Changes to an antibody Fv against an S1 RNA-binding domain-containing protein

The target was an S1 RNA-binding domain-containing protein, possibly a single domain of it: MSLTNHQETTVTVTAVASVGSQVHADGTSGFIDQTKHPSWWSPDVPPPRVGDRLHAVVLDDSRTPPRLSALREDIEIARVLRSDG

The starting Fv, numbered sequentially along its heavy (H:) and light (L:) chains, was: VH: QVQLVQSGAEVKKPGASVKVSCKASGYTFTNYVMHWVRQAPGQGLEWVGWILPNFGYTFYAQKFRGRVTMTRDTSISTAYMELSRLRSDDTAVYYCARDGSITFDIYFDYWGRGTLVTVSS VL: QAVLTQPPSVSGAPGQRVTISCTGSSSNIGAGKPVHWYQQLPGTAPKLLIYGDNKRPSGVPDRFSGSKSGTSASLAITGLQAEDEADYYCQSPDKSLIGVVFGGGTQLTVL

Folding the sequences together gives this model.
């Protein structure tokens, strides 16, 4: 199944680069920018490692792979957007 | 052995564009972020931006947005930086630098020798 | 203006210890971001000297060491040698700029 904007999903980290992580959900690849992971903003949160499972939301399904966020505020915005529709 | 081989020096007039290349060898090109850093004569280091070669995703320092484009050709393990609407204060050595981190840490473990770009009328 | 502040120059005699400071802000070093150091010999590209605050890459002698506290970091060089004469730069990610910031550089002279 494809990942679509505002969709929440659990992703598994498959690779980590300095600027973000490649993730996988339901047979589909995705990417989470480092600024879309809580560790960028909070020193208390460790950066992701390969194999970590993250709750995330799709921000931009027009990219290949799609871009997602693990930030609480982005997830909450997406919930509002889905409910207003 | 990791190597980053950059294209040769360029002389340009104000208003022109320049495209610098950086050919990588000795590692898997798509596994590491490539950064561009410049250094004006007698000055310090200034970060320009990065490209993630695997997906072609880029991020540019705000000073350069609208004037810089970073691309890559994964078939020849080569990164490119193009800077447009050149001004005399763009005169600098432009380095490509590999980001050595496989975590959310950004450090430059291998550098090209630099490409001097001179902008003069 | 460099985002990270370094002294413009330091000097020392052979065999002595010198330190180079790197002062940042709450958006970089003070936010817990790591600090990295580069050595640039005259006419050459920078070379990674210290990463992750205090780690040495292979081939860097243990007389080079790094530390970090609060909003500042320090590079220490013991047993100073003539070949250590170079420019030294600190570097860190910056939370607010969403990017990379460098110090202004420190010219080390070995007397």
């Amino acid at each position: 199944m494809s990942l679509t904007n505002h969709q929440e999903t659990t992703v598994t980290v498959t690779a980590v680069a300095s600027v973000g992580s490649q993730v996988h959900a339901d047979g589909t690849s995705g990417f989470i920018d480092q600024t879309k992971h809580p560790s960028w903003w909070s020193p208390d949160v460790p950066p992701p490692r390969v194999g970590d499972r993250l709750h995330a939301v799709v921000l931009d399904d027009s990219r290949t792979p799609p871009r997602l966020s693990a930030l609480r505020e982005d997830i909450e915005i997406a919930r509002v957007l889905r409910s207003d529709g | 052995q990791v190597q980053l081989v950059q294209s040769g020096a360029e002389v340009k007039k104000p208003g022109a564009s320049v495209k610098v290349s950086c050919k990588a060898s000795g590692y898997t090109f798509t596994n590491y972020v490539m950064h561009w850093v410049r250094q004006a004569p007698g000055q310090g280091l200034e970060w320009v931006g990065w490209i993630l070669p695997n997906f072609g995703y880029t991020f540019y320092a705000q000073k350069f947005r609208g004037r810089v484009t970073m691309t890559r050709d994964t078939s020849i393990s080569t990164a490119y930086m193009e800077l447009s609407r050149l001004r005399s204060d763009d005169t600098a050595v432009y380095y490509c630098a590999r980001d050595g981190s496989i975590t959310f840490d950004i450090y430059f473990d291998y550098w090209g020798r630099g490409t001097l770009v001179t902008v003069s009328s | 203006q460099a985002v990270l502040t370094q002294p413009p120059s330091v000097s020392g005699a052979p065999g002595q210890r010198v330190t180079i400071s790197c002062t940042g802000s709450s958006s970089n070093i003070g936010a817990g971001k790591p600090v990295h150091w580069y050595q640039q010999l005259p006419g050459t590209a920078p070379k990674l000297l210290i990463y992750g605050d205090n780690k040495r890459p292979s081939g860097v002698p243990d007389r080079f060491s790094g530390s970090k506290s609060g909003t500042s970091a320090s590079l220490a060089i013991t047993g100073l040698q003539a070949e250590d004469e170079a420019d030294y730069y600190c570097q860190s990610p910056d939370k607010s700029l969403i990017g990379v910031v460098f110090g202004g550089g420190t010219q080390l002279t070995v007397l």

All structures and binding outcomes here were computed, not measured.

Trial 1 made the change H:Y57N, and the binder was predicted to bind less strongly. In CDR-H2, H:Tyr57 had lain against target Phe31, Arg63, Pro65 and Arg67 and hydrogen-bonded to the backbone of Thr64 and Pro65. The short asparagine only grazed this patch. H:Leu52 picked up target Ala17 and H:Asn54 gained a hydrogen bond to target Gln22, but these apparently did not make up for the tyrosine. The starting design remained the parent.

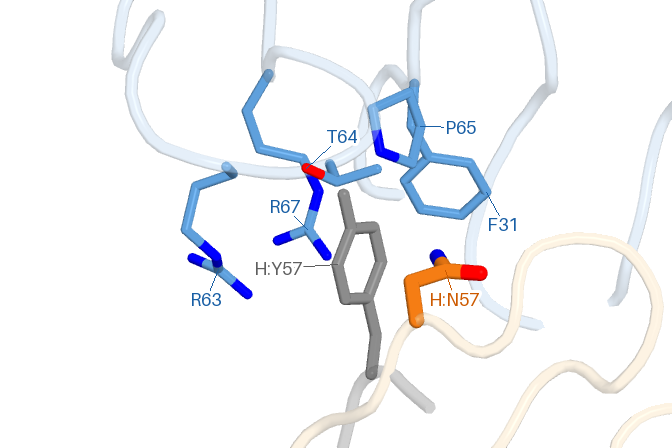
H:Y57N is shown with the old side chain in gray, the new one in orange, and target Phe31, Arg63, Thr64, Pro65 and Arg67 in blue. Only one of the repeated predictions is pictured each time, with dashes for its possible hydrogen bonds; only those that persist from model to model count as bonds in the text.

Trial 2 introduced H:F104I; the modelled binder now bound less readily. The ring of H:Phe104, in CDR-H3, had touched target Val16, Gly20, Gln34, His37, Pro47 and Pro48. Isoleucine kept only Gly20, Gln34 and Pro48, so it probably filled less of the site while adding nothing in return. The change was dropped.

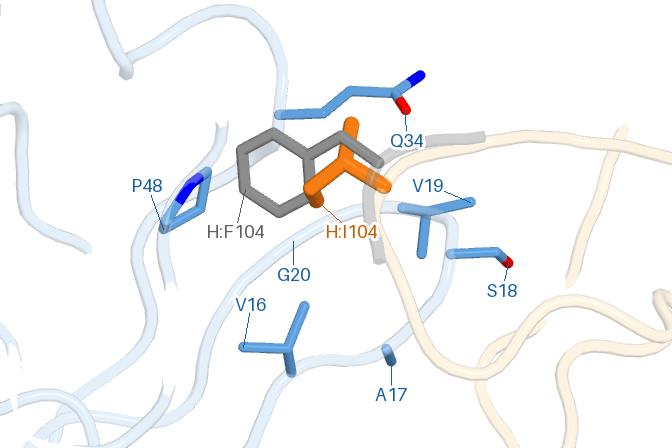
H:F104I is shown with target Val16 through Gly20, Gln34 and Pro48.

Trial 3 was L:I98L, and its predicted effect was favorable for binding. In CDR-L3, L:Ile98 had rested against target Thr35. Leucine held that contact and also reached target Trp40 and Trp41. The side chains are equal in size, but leucine branches farther from the backbone, which likely brought its methyl groups up to the indole rings. This variant became the parent.

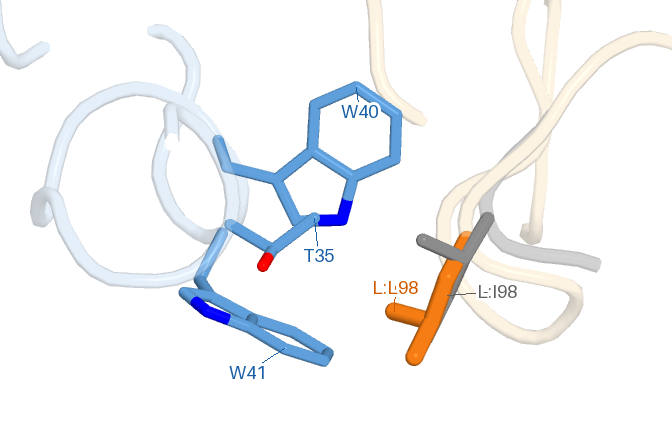
L:I98L is shown with target Thr35, Trp40 and Trp41.

With L:P93K in trial 4, the binder was expected to bind more strongly. L:Pro93, also in CDR-L3, had sat against target Trp40. Lysine preserved that contact and added a hydrogen bond to target Gln34, although L:Lys33 in CDR-L1 stopped packing against Trp40. The gain could have come from the new bond or from replacing a rigid proline with a longer, more adaptable residue. The change was carried forward alongside L:I98L.

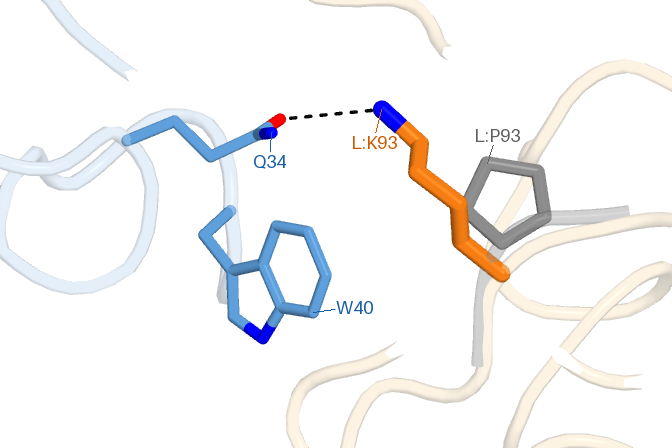
L:P93K is shown with target Gln34 and Trp40.

Trial 5 introduced H:W50V; the binder was now predicted to bind less readily. This CDR-H2 position touched target Val19 with either side chain, and the differences appeared at H:Tyr57. That residue gained target Val19 and Asp33 but lost Arg63 and Pro65, including its hydrogen bond to the Pro65 backbone. The bulky tryptophan may therefore have helped hold the tyrosine in place. The parent was kept.

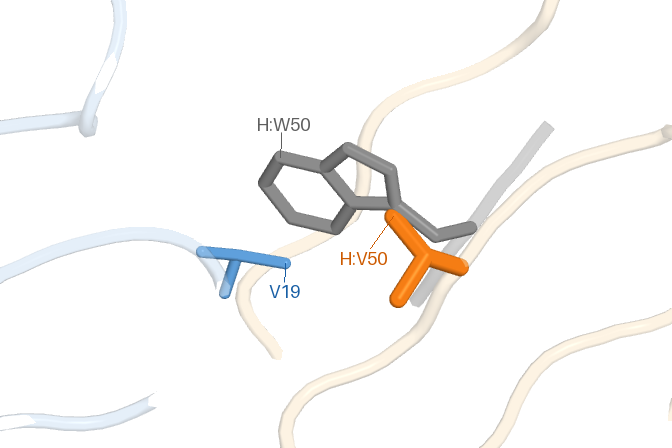
H:W50V is shown with target Val19.

Trial 6 was the reversion L:L98I, and its computed effect was strongly unfavorable. Where leucine had fitted against target Thr35, Trp40 and Trp41, isoleucine only brushed Thr35 and Trp40. L:Lys95 also shifted its packing from Trp41 to Trp40 and lost its backbone hydrogen bond to Trp40. The shape of L:Leu98 thus seemed to matter to the surrounding loop as well, and leucine stayed.

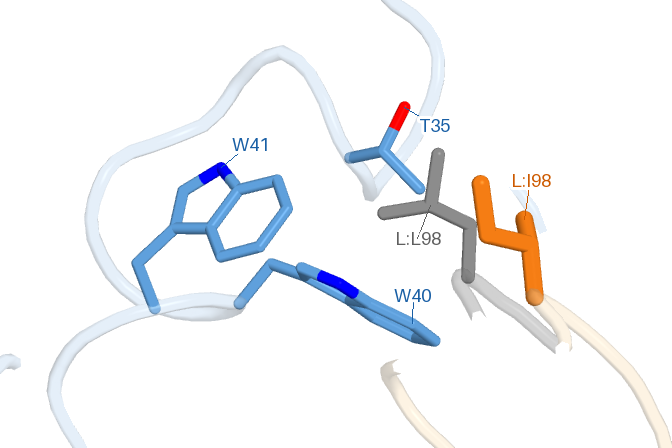
L:L98I is shown with target Thr35, Trp40 and Trp41.

With H:T58Y in trial 7, the binder was predicted to bind about as strongly as the parent. H:Thr58 in CDR-H2 had made only glancing contact with target Arg67, and tyrosine found no lasting partner on the target. Despite lying next to H:Tyr57, this position appeared to contribute little. The change was not kept.

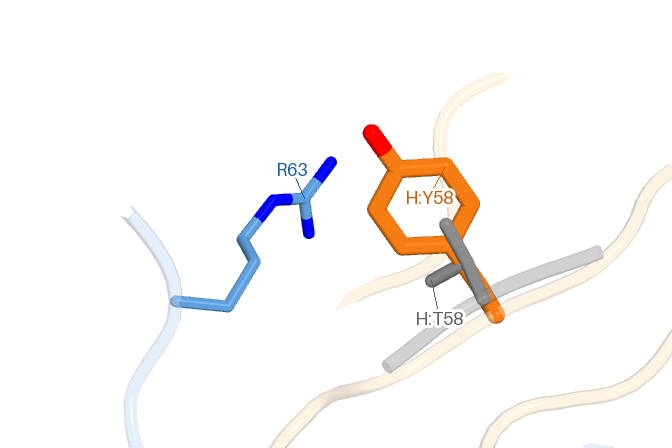
H:T58Y is shown with target Arg63.

Trial 8 introduced H:Y57Q; the modelled binder now bound far less readily. Glutamine still met target Phe31 but gave up the tyrosine's contacts with Arg63, Pro65 and Arg67 and the hydrogen bond to the Pro65 backbone. Nearby, H:Phe55 lost target Phe31. As with asparagine, an amide seemed a poor substitute for a broad ring able to lie against proline and arginine side chains. The parent kept H:Tyr57.

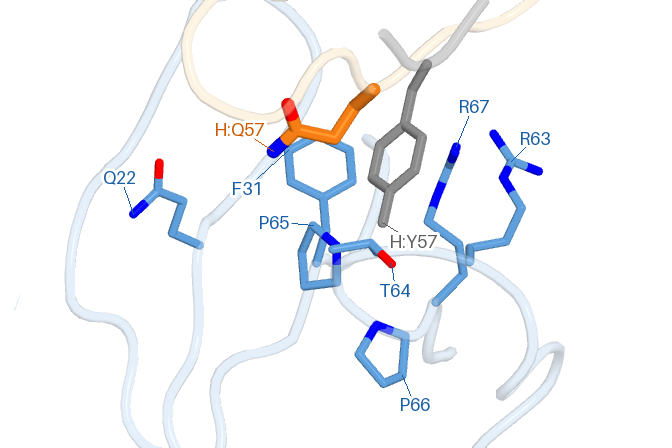
H:Y57Q is shown with target Gln22, Phe31 and Arg63 through Arg67.

Trial 9 was L:K93L, and its predicted effect was roughly neutral. Leucine stayed against target Trp40 but could not form lysine's hydrogen bond to Gln34, while the backbone of H:Asp105 gained one to target Ser18. Either that bond compensated, or the benefit in trial 4 owed more to replacing proline with a longer side chain than to bonding with Gln34. The parent retained lysine.

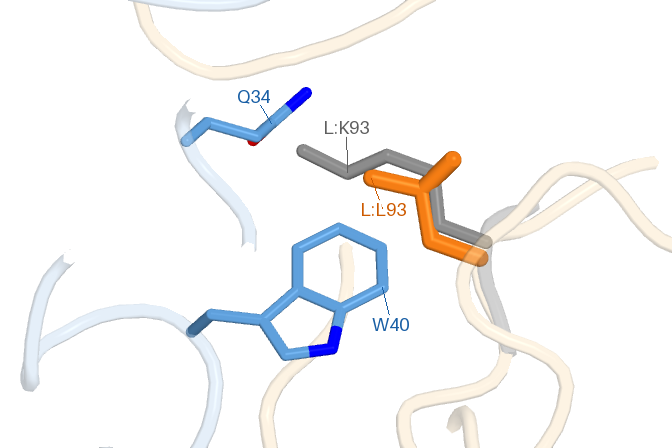
L:K93L is shown with target Gln34 and Trp40.

With L:D94W in trial 10, the binder was expected to bind far less strongly. L:Asp94 had only skimmed target Trp40. The variant could not be placed reliably on the target, so no new contacts were available to explain the result. A large indole between L:Lys93 and L:Lys95 may have disturbed CDR-L3, but that remained a guess. The change was discarded.

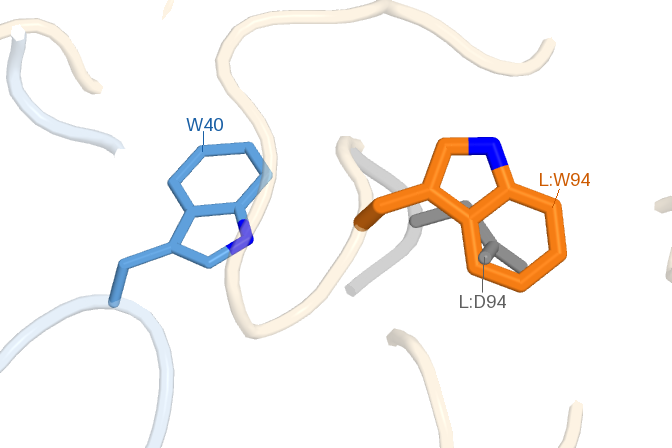
L:D94W is shown laid onto the parent's pose, with target Trp40.

Trial 11 introduced H:F104T; the binder was predicted to bind much as before. Threonine kept target Pro47 and Pro48 but lost the ring's contacts with Val16, Gly20, Ser21, Gln34 and His37. A new hydrogen bond joined the backbones of H:Thr103 and target Ser18. That bond may have offset the lost packing, which would explain why threonine was tolerated where isoleucine was not, although those trials had different parents. Phenylalanine stayed in the parent.

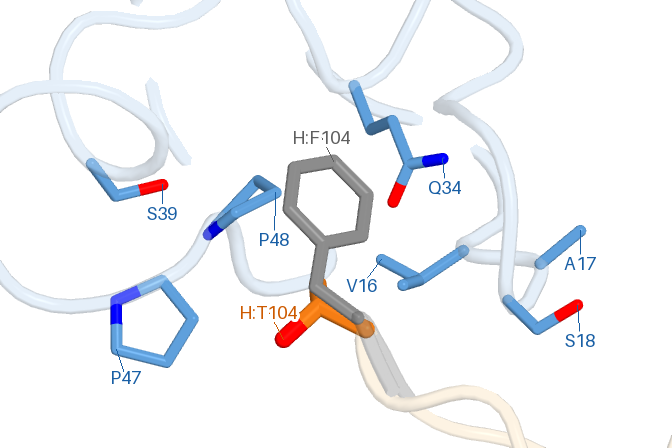
H:F104T is shown with target Val16 through Ser18, Gln34, Ser39, Pro47 and Pro48.

Trial 12 was H:V33Y, and its computed effect was strongly unfavorable. H:Val33 in CDR-H1 had made a nonpolar contact with target Val19, which H:Trp50 also touched. The tyrosine variant gave no trustworthy bound arrangement, leaving its contacts unknown. The ring was plausibly too large for the space beside Val19. The parent was unchanged.

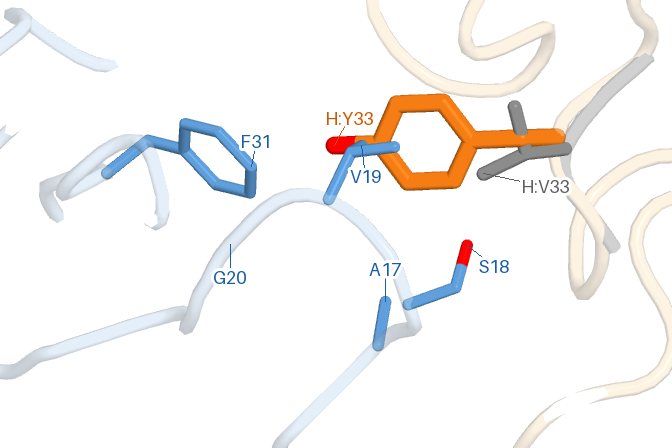
H:V33Y is shown laid onto the parent's pose, with target Ala17 through Gly20 and Phe31.

With H:D105Y in trial 13, the binder was predicted to bind about as strongly as before. Aspartate and tyrosine alike made only marginal contact with target Ser18. Trading a negative charge for an aromatic ring probably mattered little because this CDR-H3 side chain lay at the edge of the interface. The change was not carried forward.

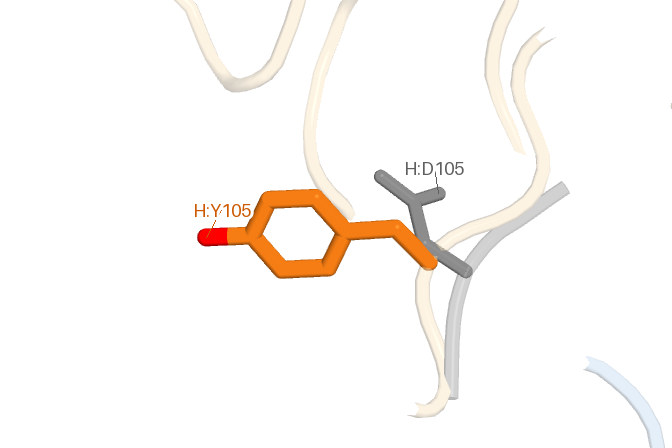
H:D105Y is shown with no target residue near enough to be drawn.

Trial 14 introduced L:L98V; the modelled binder now bound far less readily. Valine maintained contact with target Thr35 and Trp40 but fell short of Trp41, and L:Lys95 again moved from Trp41 to Trp40. Valine and isoleucine both branch at the beta carbon and both lost Trp41, suggesting that reaching this tryptophan was leucine's main advantage. The parent kept L:Leu98.

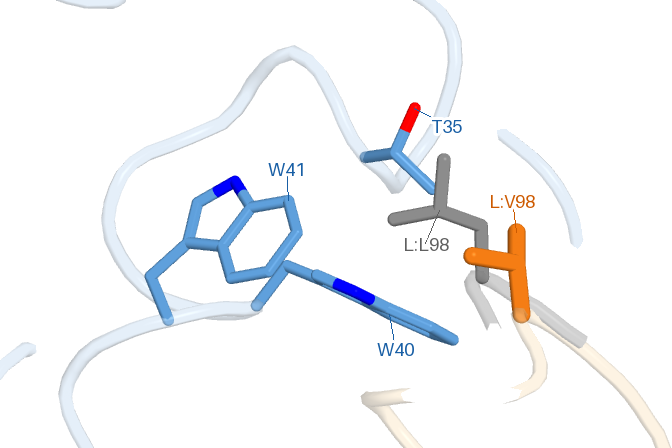
L:L98V is shown with target Thr35, Trp40 and Trp41.

Trial 15 was H:V33I, and its predicted effect was strongly unfavorable. Isoleucine met target Val19 just as valine had, so the contacts did not explain the drop. Taken with the tyrosine result, it suggested a tight site with little room for even an extra methylene group. Valine was retained.

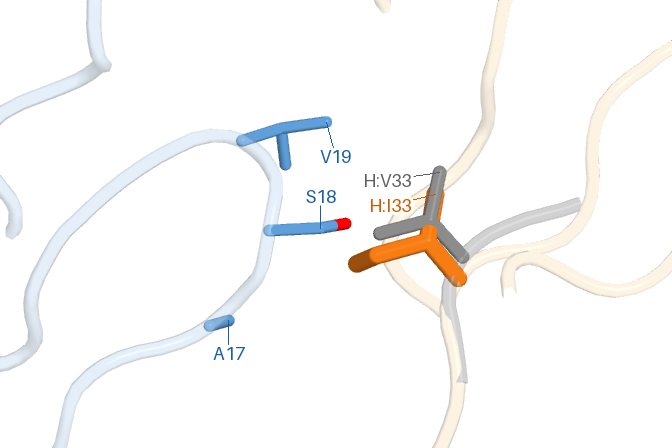
H:V33I is shown with target Ala17, Ser18 and Val19.

With L:A31R in trial 16, the binder was expected to bind far less strongly. L:Ala31 in CDR-L1 had been in faint contact with target Pro43. Arginine lay more fully against Pro43 and hydrogen-bonded to the backbone of target Trp41, so the contacts alone did not account for the loss. Confining a long, charged side chain there may have cost more than it returned. The change was dropped.

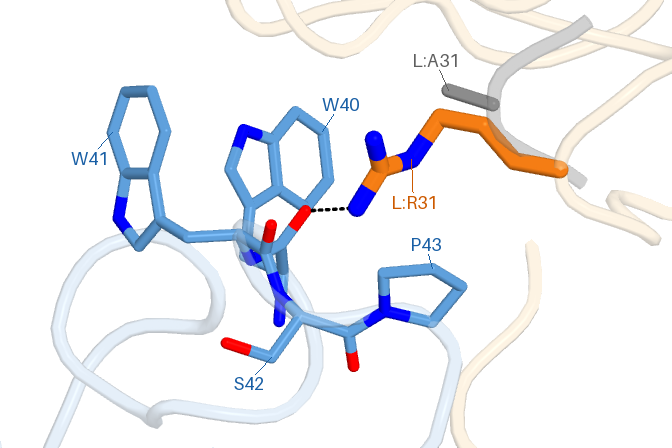
L:A31R is shown with target Trp40, Trp41, Ser42 and Pro43.

Trial 17 introduced H:F55N; the binder was now predicted to bind less readily. H:Phe55 in CDR-H2 had nestled against target Gln22, Phe31 and Pro65, whereas asparagine only grazed Phe31, Thr64 and Pro65. A small polar group likely could not cover the nonpolar faces of Phe31 and Pro65 as the ring had. The parent was kept.

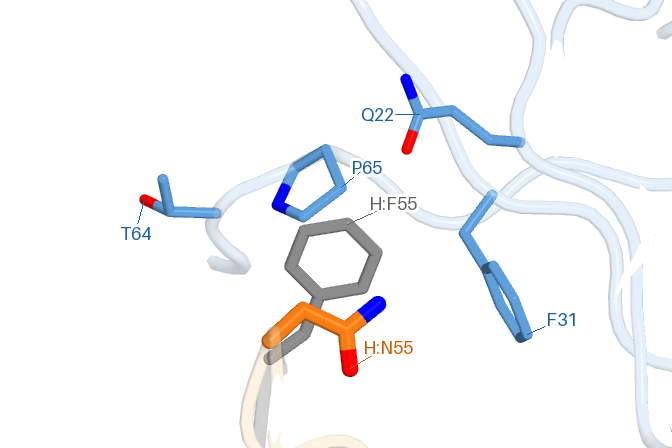
H:F55N is shown with target Gln22, Phe31, Thr64 and Pro65.

Trial 18 was H:F104Y, and its computed effect was favorable for binding. Tyrosine preserved the ring's contacts with target Val16, Gly20, Gln34, His37, Pro47 and Pro48. At target Ser21, simple packing gave way to hydrogen bonds with both the backbone and the side chain. The added hydroxyl probably supplied these bonds while the ring continued to fill the site. This variant became the parent.

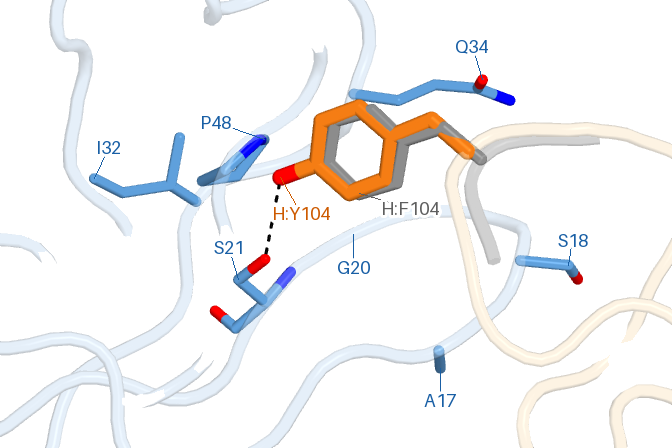
H:F104Y is shown with target Ala17, Ser18, Gly20, Ser21, Ile32, Gln34 and Pro48.

The best design overall combined L:I98L, L:P93K and H:F104Y. It was predicted to bind far more strongly than the starting Fv, and its interface was modelled with confidence. Its sequence was: VH: QVQLVQSGAEVKKPGASVKVSCKASGYTFTNYVMHWVRQAPGQGLEWVGWILPNFGYTFYAQKFRGRVTMTRDTSISTAYMELSRLRSDDTAVYYCARDGSITYDIYFDYWGRGTLVTVSS VL: QAVLTQPPSVSGAPGQRVTISCTGSSSNIGAGKPVHWYQQLPGTAPKLLIYGDNKRPSGVPDRFSGSKSGTSASLAITGLQAEDEADYYCQSKDKSLLGVVFGGGTQLTVL

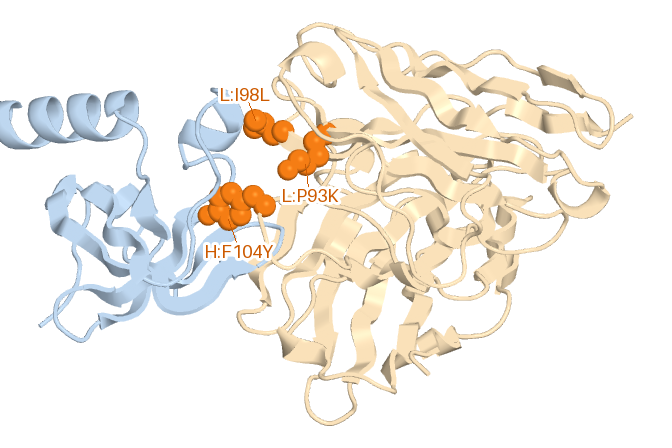
The whole final complex is shown with the target in pale blue, the binder in pale orange, and the side chains changed from the start as orange spheres.

On the heavy chain, the predictions favored aromatic rings at H:Phe55 and H:Tyr57 over target Phe31 and Pro65, with the tyrosine also bonding to the target backbone. At target Val19 they favored a small H:Val33 together with a bulky H:Trp50. H:Tyr104 did best in the site between target Val16 and Pro48, combining broad packing with hydrogen bonds to Ser21; threonine there roughly matched phenylalanine, and isoleucine fell behind it. H:Asp99 hydrogen-bonded to target Ser18 but was never varied.

On the light chain, the predictions favored engaging both target Trp40 and Trp41. That called for L:Leu98, and for lysine or leucine in place of L:Pro93. L:Lys33 and L:Lys95 also contacted this tryptophan pair, though no alternatives to them were tried.

The predictions disfavored amides or valine in place of the CDR-H2 rings tested, beta-branched replacements for L:Leu98, and the larger side chains tried at H:Val33, L:Ala31 and L:Asp94. Tyrosine at the peripheral H:Thr58 or H:Asp105 brought no benefit. Each predicted gain came at a position already touching the target, from a side chain that kept its existing partners and made a further interaction close by.